An antibody Fv against a Methanomicrobiales RNA-binding protein

The target is an RNA-binding protein from the archaeal order Methanomicrobiales, or possibly one domain of it.

Target sequence: MEKKKKMSDTAYHELKPTIWIGKHGVTDTIIDEIRLQVKTRDAIKIKWLSSIEINPQSIVKDSGTTLLQIRGRTMVIKKKENK

Starting antibody: VH: QVQLQESGPGLVAPSQSLSITCTVSGFSLTRSNVNWVRQPPGKGLEWLGMIYSSGDTDYNSALKSRLSISKDNSKSQVFLKMNSLHTDDTARYYCARQRFRSFDYWGQGTTVTVSS VL: DIVLTQSPASLSASVGETVTITCRASGNLDYVLAWYQQKQGKSPQLLVYYADRLADGVPSRFSGSGSGTQYSLKINSLQPDDFGSYYCQHSLDTSTFGGGTKLEIK

Backbone model:
């Protein structure tokens, strides 16, 4: 926890996307990539193609994360608090 | 330990078909994407195509009419088939695992020579 | 289709120097850019993914940067082991490689 940076809403704009959802949608490989990244980062940004629909609530449920922001075709999530 | 290993025919005649098998270990094909890349002697890397964990595929548009990628999840094998070979298809052929929109593990590659 | 143009195509440098290799894209990559090192006779090895993230085990003297259509790989304090070929790559649903940069000892 002390190594992870706490983020404000303003700081989310500055995050680079590091999970990309392509034309095949949200797959098990995408969920696995999210789980790996949140082990070492306080928050991550996900981006997806305009031609697909995704369900942000399903993503956070399946990856065990918390939704922080949705804006356009991006969402910001973090590892669930605590522990 | 993640490993990928290619096995192919070595020498193939023009107009014939190429079949290469990628055998993987240390990860499951049901949860990973695998890509094929080739490298002609002394030249750069050329992406050929990929197979998703779901079994869906995407191909290099310039080669799509000649390529087929398939897999057998239970045997941990991915297959590349290329039809109508030319001498220009002479290359080292690699398979690679995809993660984070990059290829984190590669096989050693197998050389295929297309010659009469 | 995205086209990646690497420059320079070849580069000579001495041990201890700092070099920069550039990759230019025909369209916005949104940081989806990887770098690979390939030593002669060996398979490529991932150095950098998502423009600036080092792969496991890669020395910190390697760094990636860039945004939009222009990206760079910087190698500080070149070591003998760093000579070889370098490739950039963009991959989303399909993938493309840059033409490569050969880094040779001066």
């Amino acid at each position: 926890m002390e190594k992870k940076k706490k983020m404000s809403d303003t700081a989310y704009h500055e995050l680079k996307p590091t999970i990309w959802i392509g034309k095949h949608g949200v797959t098990d490989t995408i969920i696995d990539e999210i789980r790996l990244q949140v082990k070492t980062r306080d928050a991550i940004k996900i981006k997806w193609l305009s031609s697909i629909e995704i369900n942000p609530q399903s993503i956070v449920k399946d990856s065990g994360t918390t939704l922080l922001q949705i804006r356009g075709r991006t969402m910001v999530i973090k590892k669930k608090e605590n522990k | 330990q993640v490993q990928l290993q290619e096995s192919g025919p070595g020498l193939v005649a023009p107009s014939q078909s190429l079949s290469i098998t990628c055998t993987v270990s240390g990860f499951s094909l049901t949860r990973s994407n695998v890509n094929w890349v080739r490298q002609p002697p002394g030249k750069g890397l050329e992406w050929l195509g990929m197979i998703y964990s779901s079994g869906d595929t995407d191909y290099n548009s310039a080669l799509k009419s000649r390529l087929s990628i398939s897999k057998d999840n239970s045997k941990s094998q991915v297959f590349l088939k290329m039809n109508s070979l030319h001498t220009d298809d002479t290359a080292r052929y690699y398979c690679a695992r995809q993660r984070f929109r990059s290829f984190d593990y590669w096989g050693q590659g197998t050389t295929v020579t297309v010659s009469s | 289709d995205i086209v990646l143009t690497q420059s320079p195509a070849s580069l000579s440098a001495s041990v201890g120097e700092t070099v920069t290799i550039t990759c230019r894209a025909s369209g916005n990559l949104d940081y989806v850019l990887a770098w690979y090192q390939q030593k002669q006779g060996k398979s490529p090895q991932l150095l950098v993914y998502y423009a600036d993230r080092l792969a496991d085990g890669v020395p910190s003297r390697f760094s990636g940067s860039g945004s939009g259509t222009q990206y760079s790989l910087k190698i500080n304090s070149l070591q003998p082991d760093d000579f070889g070929s370098y490739y950039c790559q963009h991959s989303l649903d399909t993938s493309t490689f840059g033409g490569g940069t050969k880094l040779e000892i001066k």

The site spans a helix from D28 to Q37, strand residues W20, I21 and K47, and loop residues including K16, P17, K23 and H24. Antibody residues carry H: or L: for the heavy or light chain and are numbered sequentially along each; unprefixed residues are the target's. All structures and binding changes here are a model's predictions, not measurements. Each mutant is made from the baseline, the best design so far.

L:Y50, in CDR-L2, rests on T18 and hydrogen-bonds to its backbone. Would L:Y50→K disrupt binding? Yes, predicted binding is severely disrupted. The model cannot place the antibody reliably, perhaps because a charge sits badly against this stretch of backbone.

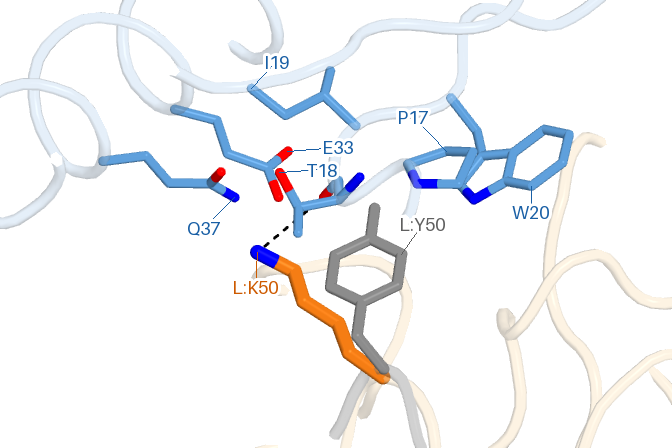
L:Y50→K near T18 and W20, with the old side chain gray, the new one orange and target residues blue. Dashes in these pictures mark polar contacts in a single prediction; the discussion ignores those that don't recur across predictions.

Would L:Y50→D, replacing the same T18 contact with the opposite charge, mature affinity? No, predicted affinity erodes sharply, again without a dependable structure. Neither charge seems to suit this spot.

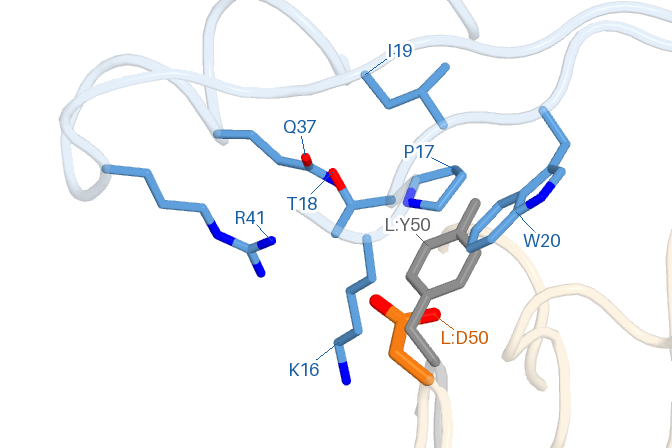
L:Y50→D near K16, T18 and R41.

Besides L:Y50 on T18, H:Y52 lies against H24, and L:Y31 against K16 and P17. Does H:Y52→W/L:Y31→N/L:Y50→H leave binding intact? Yes, it is essentially untouched in the model, so the baseline stands. H:W52 adds a hydrogen bond to H24, and L:H50 meets T18 and W20 and bonds to R41. L:N31 only grazes K16 and W20, while L:D30 slips off W20. Gains and losses may cancel.

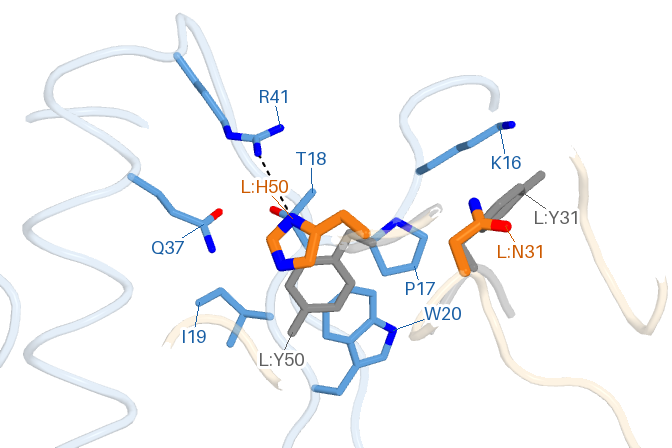
L:Y50→H and L:Y31→N near K16, P17, T18, W20 and R41.

H:F100, in CDR-H3, nestles against E33, L36 and Q37, and its backbone hydrogen-bonds to E33. Does the H:F100→Y mutant bind more tightly than the baseline? No; predicted binding is far weaker, and the complex becomes uncertain. Tyrosine adds only a hydroxyl, which suggests this patch of helix has no room or partner for one.

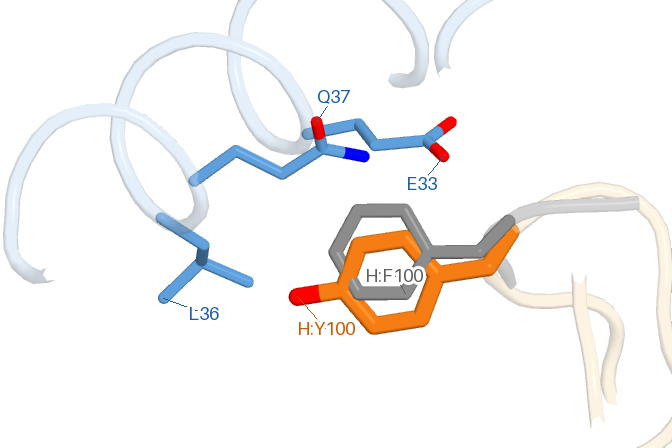
H:F100→Y beside E33, L36 and Q37.

H:R31, in CDR-H1, forms salt bridges with D28 and D32, though it also lies near the positive R35. Should I expect H:R31→D to leave binding intact, or change it? Expect a change, much for the worse. No credible complex emerges, probably because aspartate would face two acids that repel it.

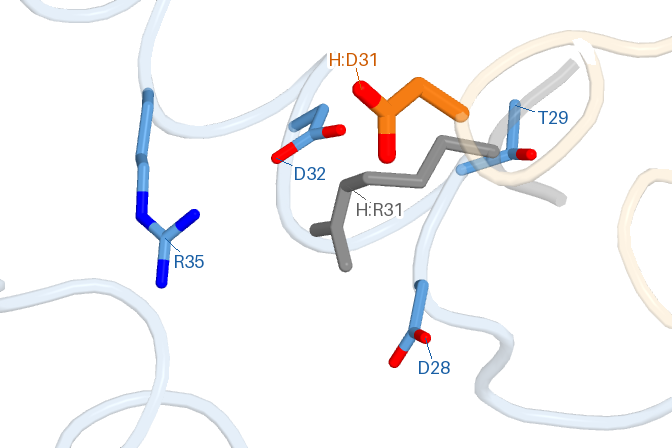
H:R31→D beside D28, D32 and R35.

The ring of L:Y31, in CDR-L1, leans on K16 and P17. L:Y31→E: keep or toss? Toss; predicted binding worsens. Glutamate holds no lasting contact, despite the nearby lysine. Proline's ring and lysine's hydrocarbon stem likely prefer a nonpolar neighbor.

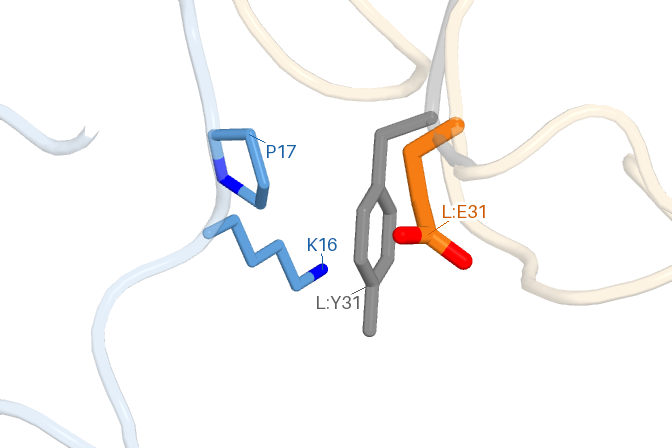
L:Y31→E near K16 and P17.

H:S32 and H:S53 just brush T29, while L:D52 forms a salt bridge with K16. Would H:S32→T/H:S53→R/L:D52→E disrupt binding? Yes, heavily, by prediction, and the model finds no trustworthy arrangement. Arginine might crowd the start of the helix, but no single mutation can be blamed.

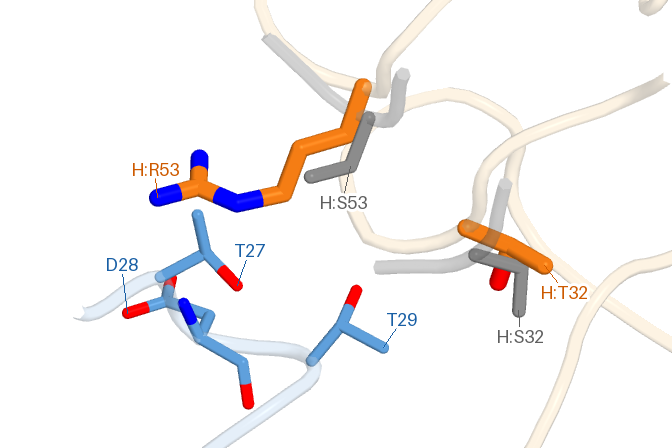
H:S53→R and H:S32→T near T27, D28 and T29.

H:R101 lies on W20 and bonds to its backbone, L:R53 touches T18 and R41, and L:D93 meets G22 and K23, bonding to the K23 backbone. Would H:R101→Y/L:R53→L/L:D93→Y count as affinity-maturing? No, computed affinity falls steeply, with no reliable complex. Losing both backbone bonds could be responsible, though the effects cannot be separated.

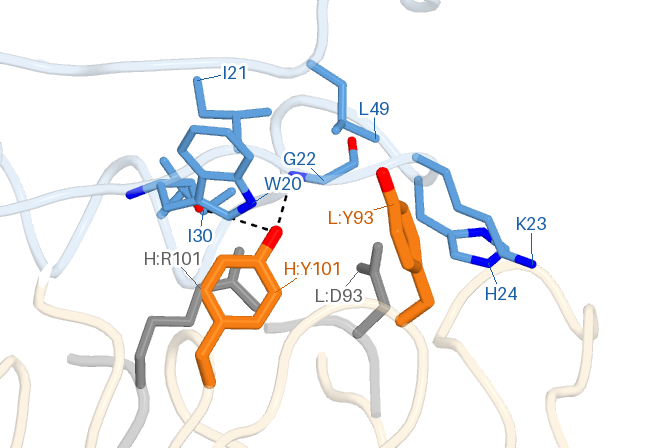
H:R101→Y and L:D93→Y near W20, G22, K23 and H24.

H:S32 skims T29, H:Y52 touches H24, and H:D58 makes a salt bridge with K23 and a hydrogen bond with H24. Does H:S32→N/H:Y52→H/H:D58→E leave binding intact? Yes, the prediction hardly moves, and the baseline stays. H:E58 preserves both interactions, H:H52 reaches H24 and T27, and H:N32 still skims T29. Similar chemistry apparently does the same job, with small shifts elsewhere.

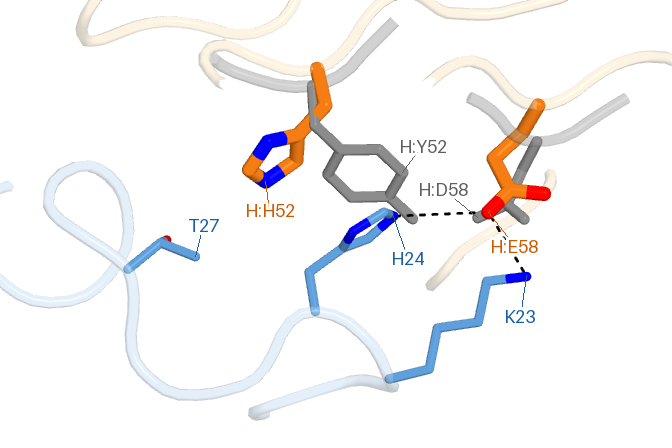
H:D58→E and H:Y52→H beside K23, H24 and T27.

Does L:Y31→F, which strips the hydroxyl from the ring touching K16 and P17, give tighter binding than the baseline? Yes, predicted binding is tighter, and this mutant becomes the baseline. Phenylalanine keeps both contacts, while L:R53 stops pressing on the like-charged R41. A wholly nonpolar ring may suit this patch better.

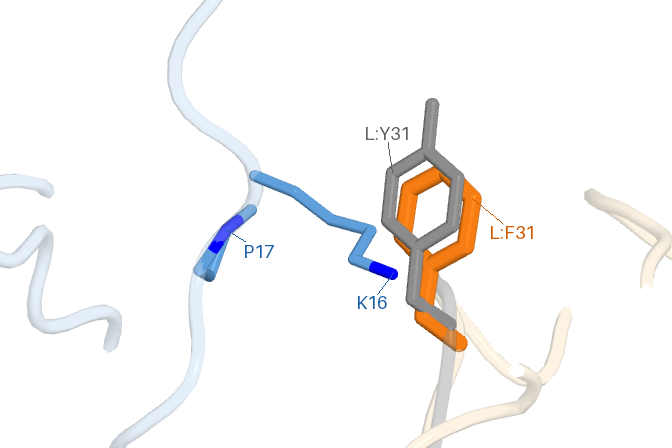
L:Y31→F beside K16 and P17.

H:Y52 contacts H24, H:R99 contacts L36, and L:Y50 now covers W20 as well as T18. Should I expect H:Y52→N/H:R99→L/L:Y50→S to leave binding intact, or change it? Expect a change for the better; all three mutations enter the baseline. H:N52 only grazes H24 and T27, H:L99 grazes E33 and L36, and L:S50 has no steady partner. Elsewhere, H:N33 and the H:R31 backbone gain hydrogen bonds to T29, and H:D58 settles against H24 as H:D56 loses its bond there. Smaller side chains may let the loops seat better, but none earns individual credit. Evidently L:Y50 is replaceable in this combination.

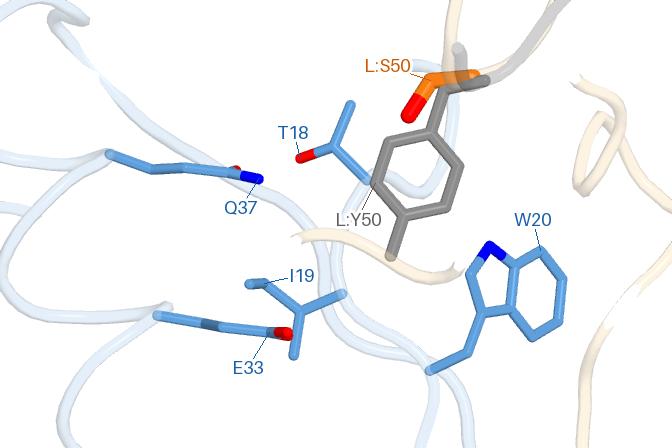
L:Y50→S near T18, I19 and W20.

L:F31 sits against K16 and P17. L:F31→L: keep or toss? Either; predicted binding is about the same, so phenylalanine stays. Leucine keeps K16 but loses P17, and L:S50 picks up W20. Nonpolar character seems to matter more here than aromaticity.

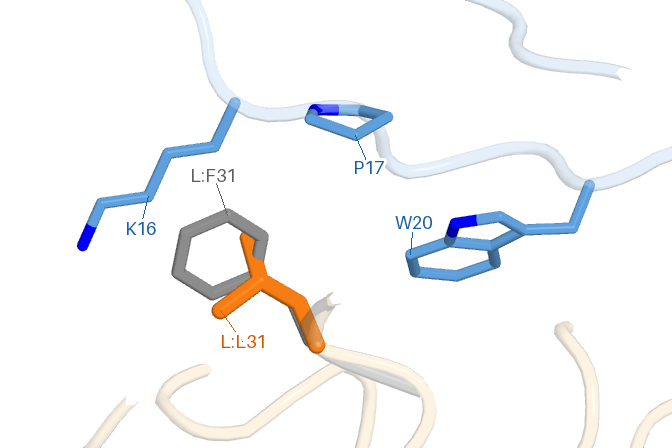
L:F31→L near K16, P17 and W20.

L:D93, in CDR-L3, lies along G22 and K23 and accepts a hydrogen bond from the K23 backbone. Would L:D93→F disrupt binding? Yes, predicted binding weakens. The ring touches K23 and L49, but that apparently cannot repay the lost hydrogen bond and G22 contact.

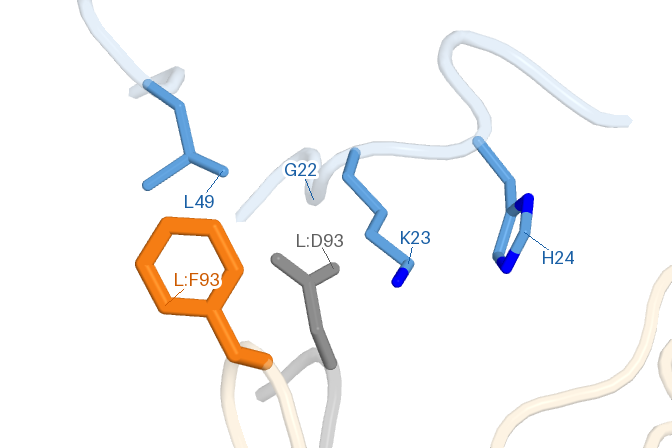
L:D93→F near G22, K23 and L49.

H:N33, in CDR-H1, hydrogen-bonds to T29. Would H:N33→E be considered affinity-maturing? Yes, it matures predicted affinity and joins the baseline. Glutamate only brushes T29, and H:S53 also loses a hydrogen bond to it, while H:L99 closes against the target's E33. These contacts do not clearly explain the gain.

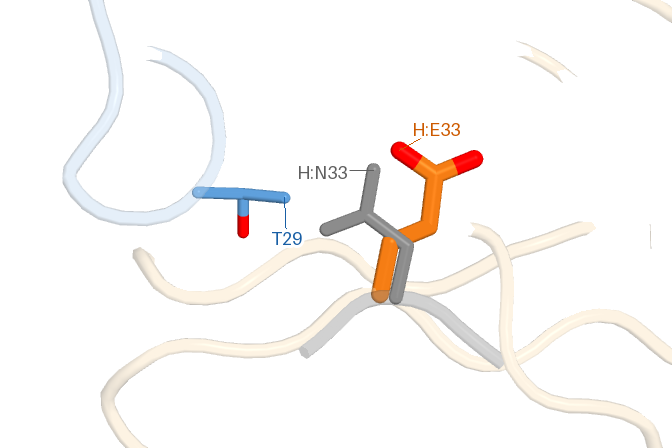
H:N33→E beside T29.

H:T57, in CDR-H2, has only a glancing contact with H24. Does H:T57→S leave binding intact? Yes, the model sees essentially no difference, and threonine stays. Serine is just as peripheral, so the missing methyl probably contributed little.

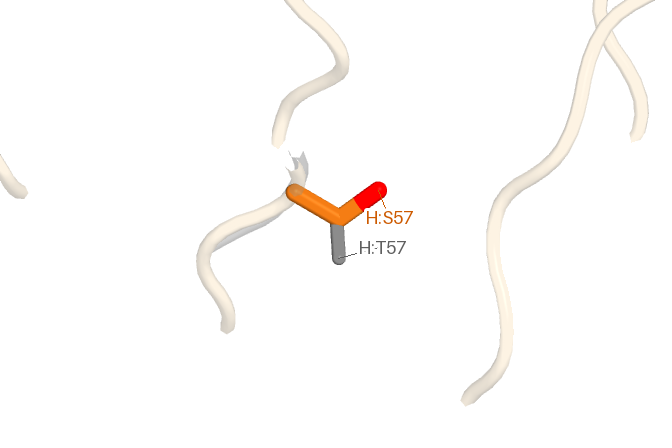
H:T57→S, with no target residue close enough to be drawn.

L:D30, in CDR-L1, forms a salt bridge with K47, and its backbone bonds to W20. Does the L:D30→Y mutant bind more tightly than the baseline? No; predicted binding is weaker. Tyrosine lies against W20 and K47 but loses both polar links. L:L92 gains a backbone bond to W20, yet it and L:D93 leave G22. The charge pair is probably worth more than the added bulk.

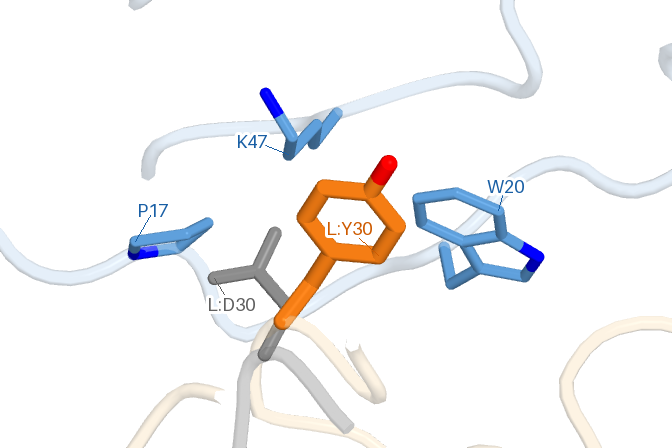
L:D30→Y near P17, W20 and K47.

H:S53 lightly touches T27, D28 and T29. Should I expect H:S53→G to leave binding intact, or change it? Expect it to stay intact; the baseline is unchanged. Glycine makes no lasting contact, suggesting the serine side chain adds little.

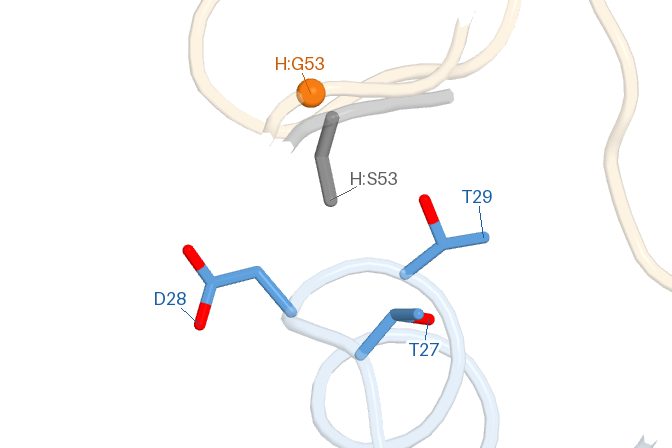
H:S53→G near T27, D28 and T29.

The best design carries H:N33→E/H:Y52→N/H:R99→L/L:Y31→F/L:Y50→S. Its predicted binding is far better than the starting antibody's, and its interface is modelled with confidence.

Final antibody: VH: QVQLQESGPGLVAPSQSLSITCTVSGFSLTRSEVNWVRQPPGKGLEWLGMINSSGDTDYNSALKSRLSISKDNSKSQVFLKMNSLHTDDTARYYCARQLFRSFDYWGQGTTVTVSS VL: DIVLTQSPASLSASVGETVTITCRASGNLDFVLAWYQQKQGKSPQLLVYSADRLADGVPSRFSGSGSGTQYSLKINSLQPDDFGSYYCQHSLDTSTFGGGTKLEIK

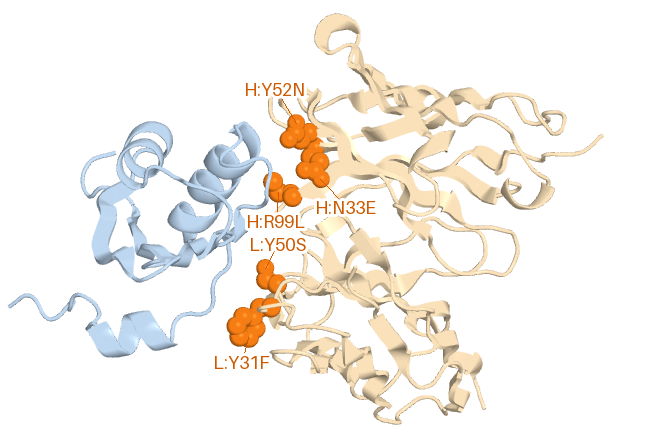
The final complex, with the target pale blue, the antibody pale orange and side chains that differ from the start as orange spheres.

The predictions favor complementary charges around the site: arginine at H:31 for D28 and D32, aspartate at L:30 for K47, and aspartate at L:93 for the K23 backbone. Either acid seems to serve at H:58, facing K23 and H24. They also favor phenylalanine at H:100 against the helix, and phenylalanine or leucine at L:31 beside K16 and P17. H:R101, L:V32 and L:L92 cover W20, and L:D52 pairs with K16, though none is tested alone. Smaller, uncharged residues at H:52, H:99 and L:50 are favored as a group, and glutamate at H:33 for unclear reasons, while H:53 and H:57 tolerate trimming. The predictions argue against lysine or aspartate at L:50, an acid at H:31 or L:31, a hydroxyl on the H:100 ring, and aromatic replacements for the aspartates at L:30 and L:93.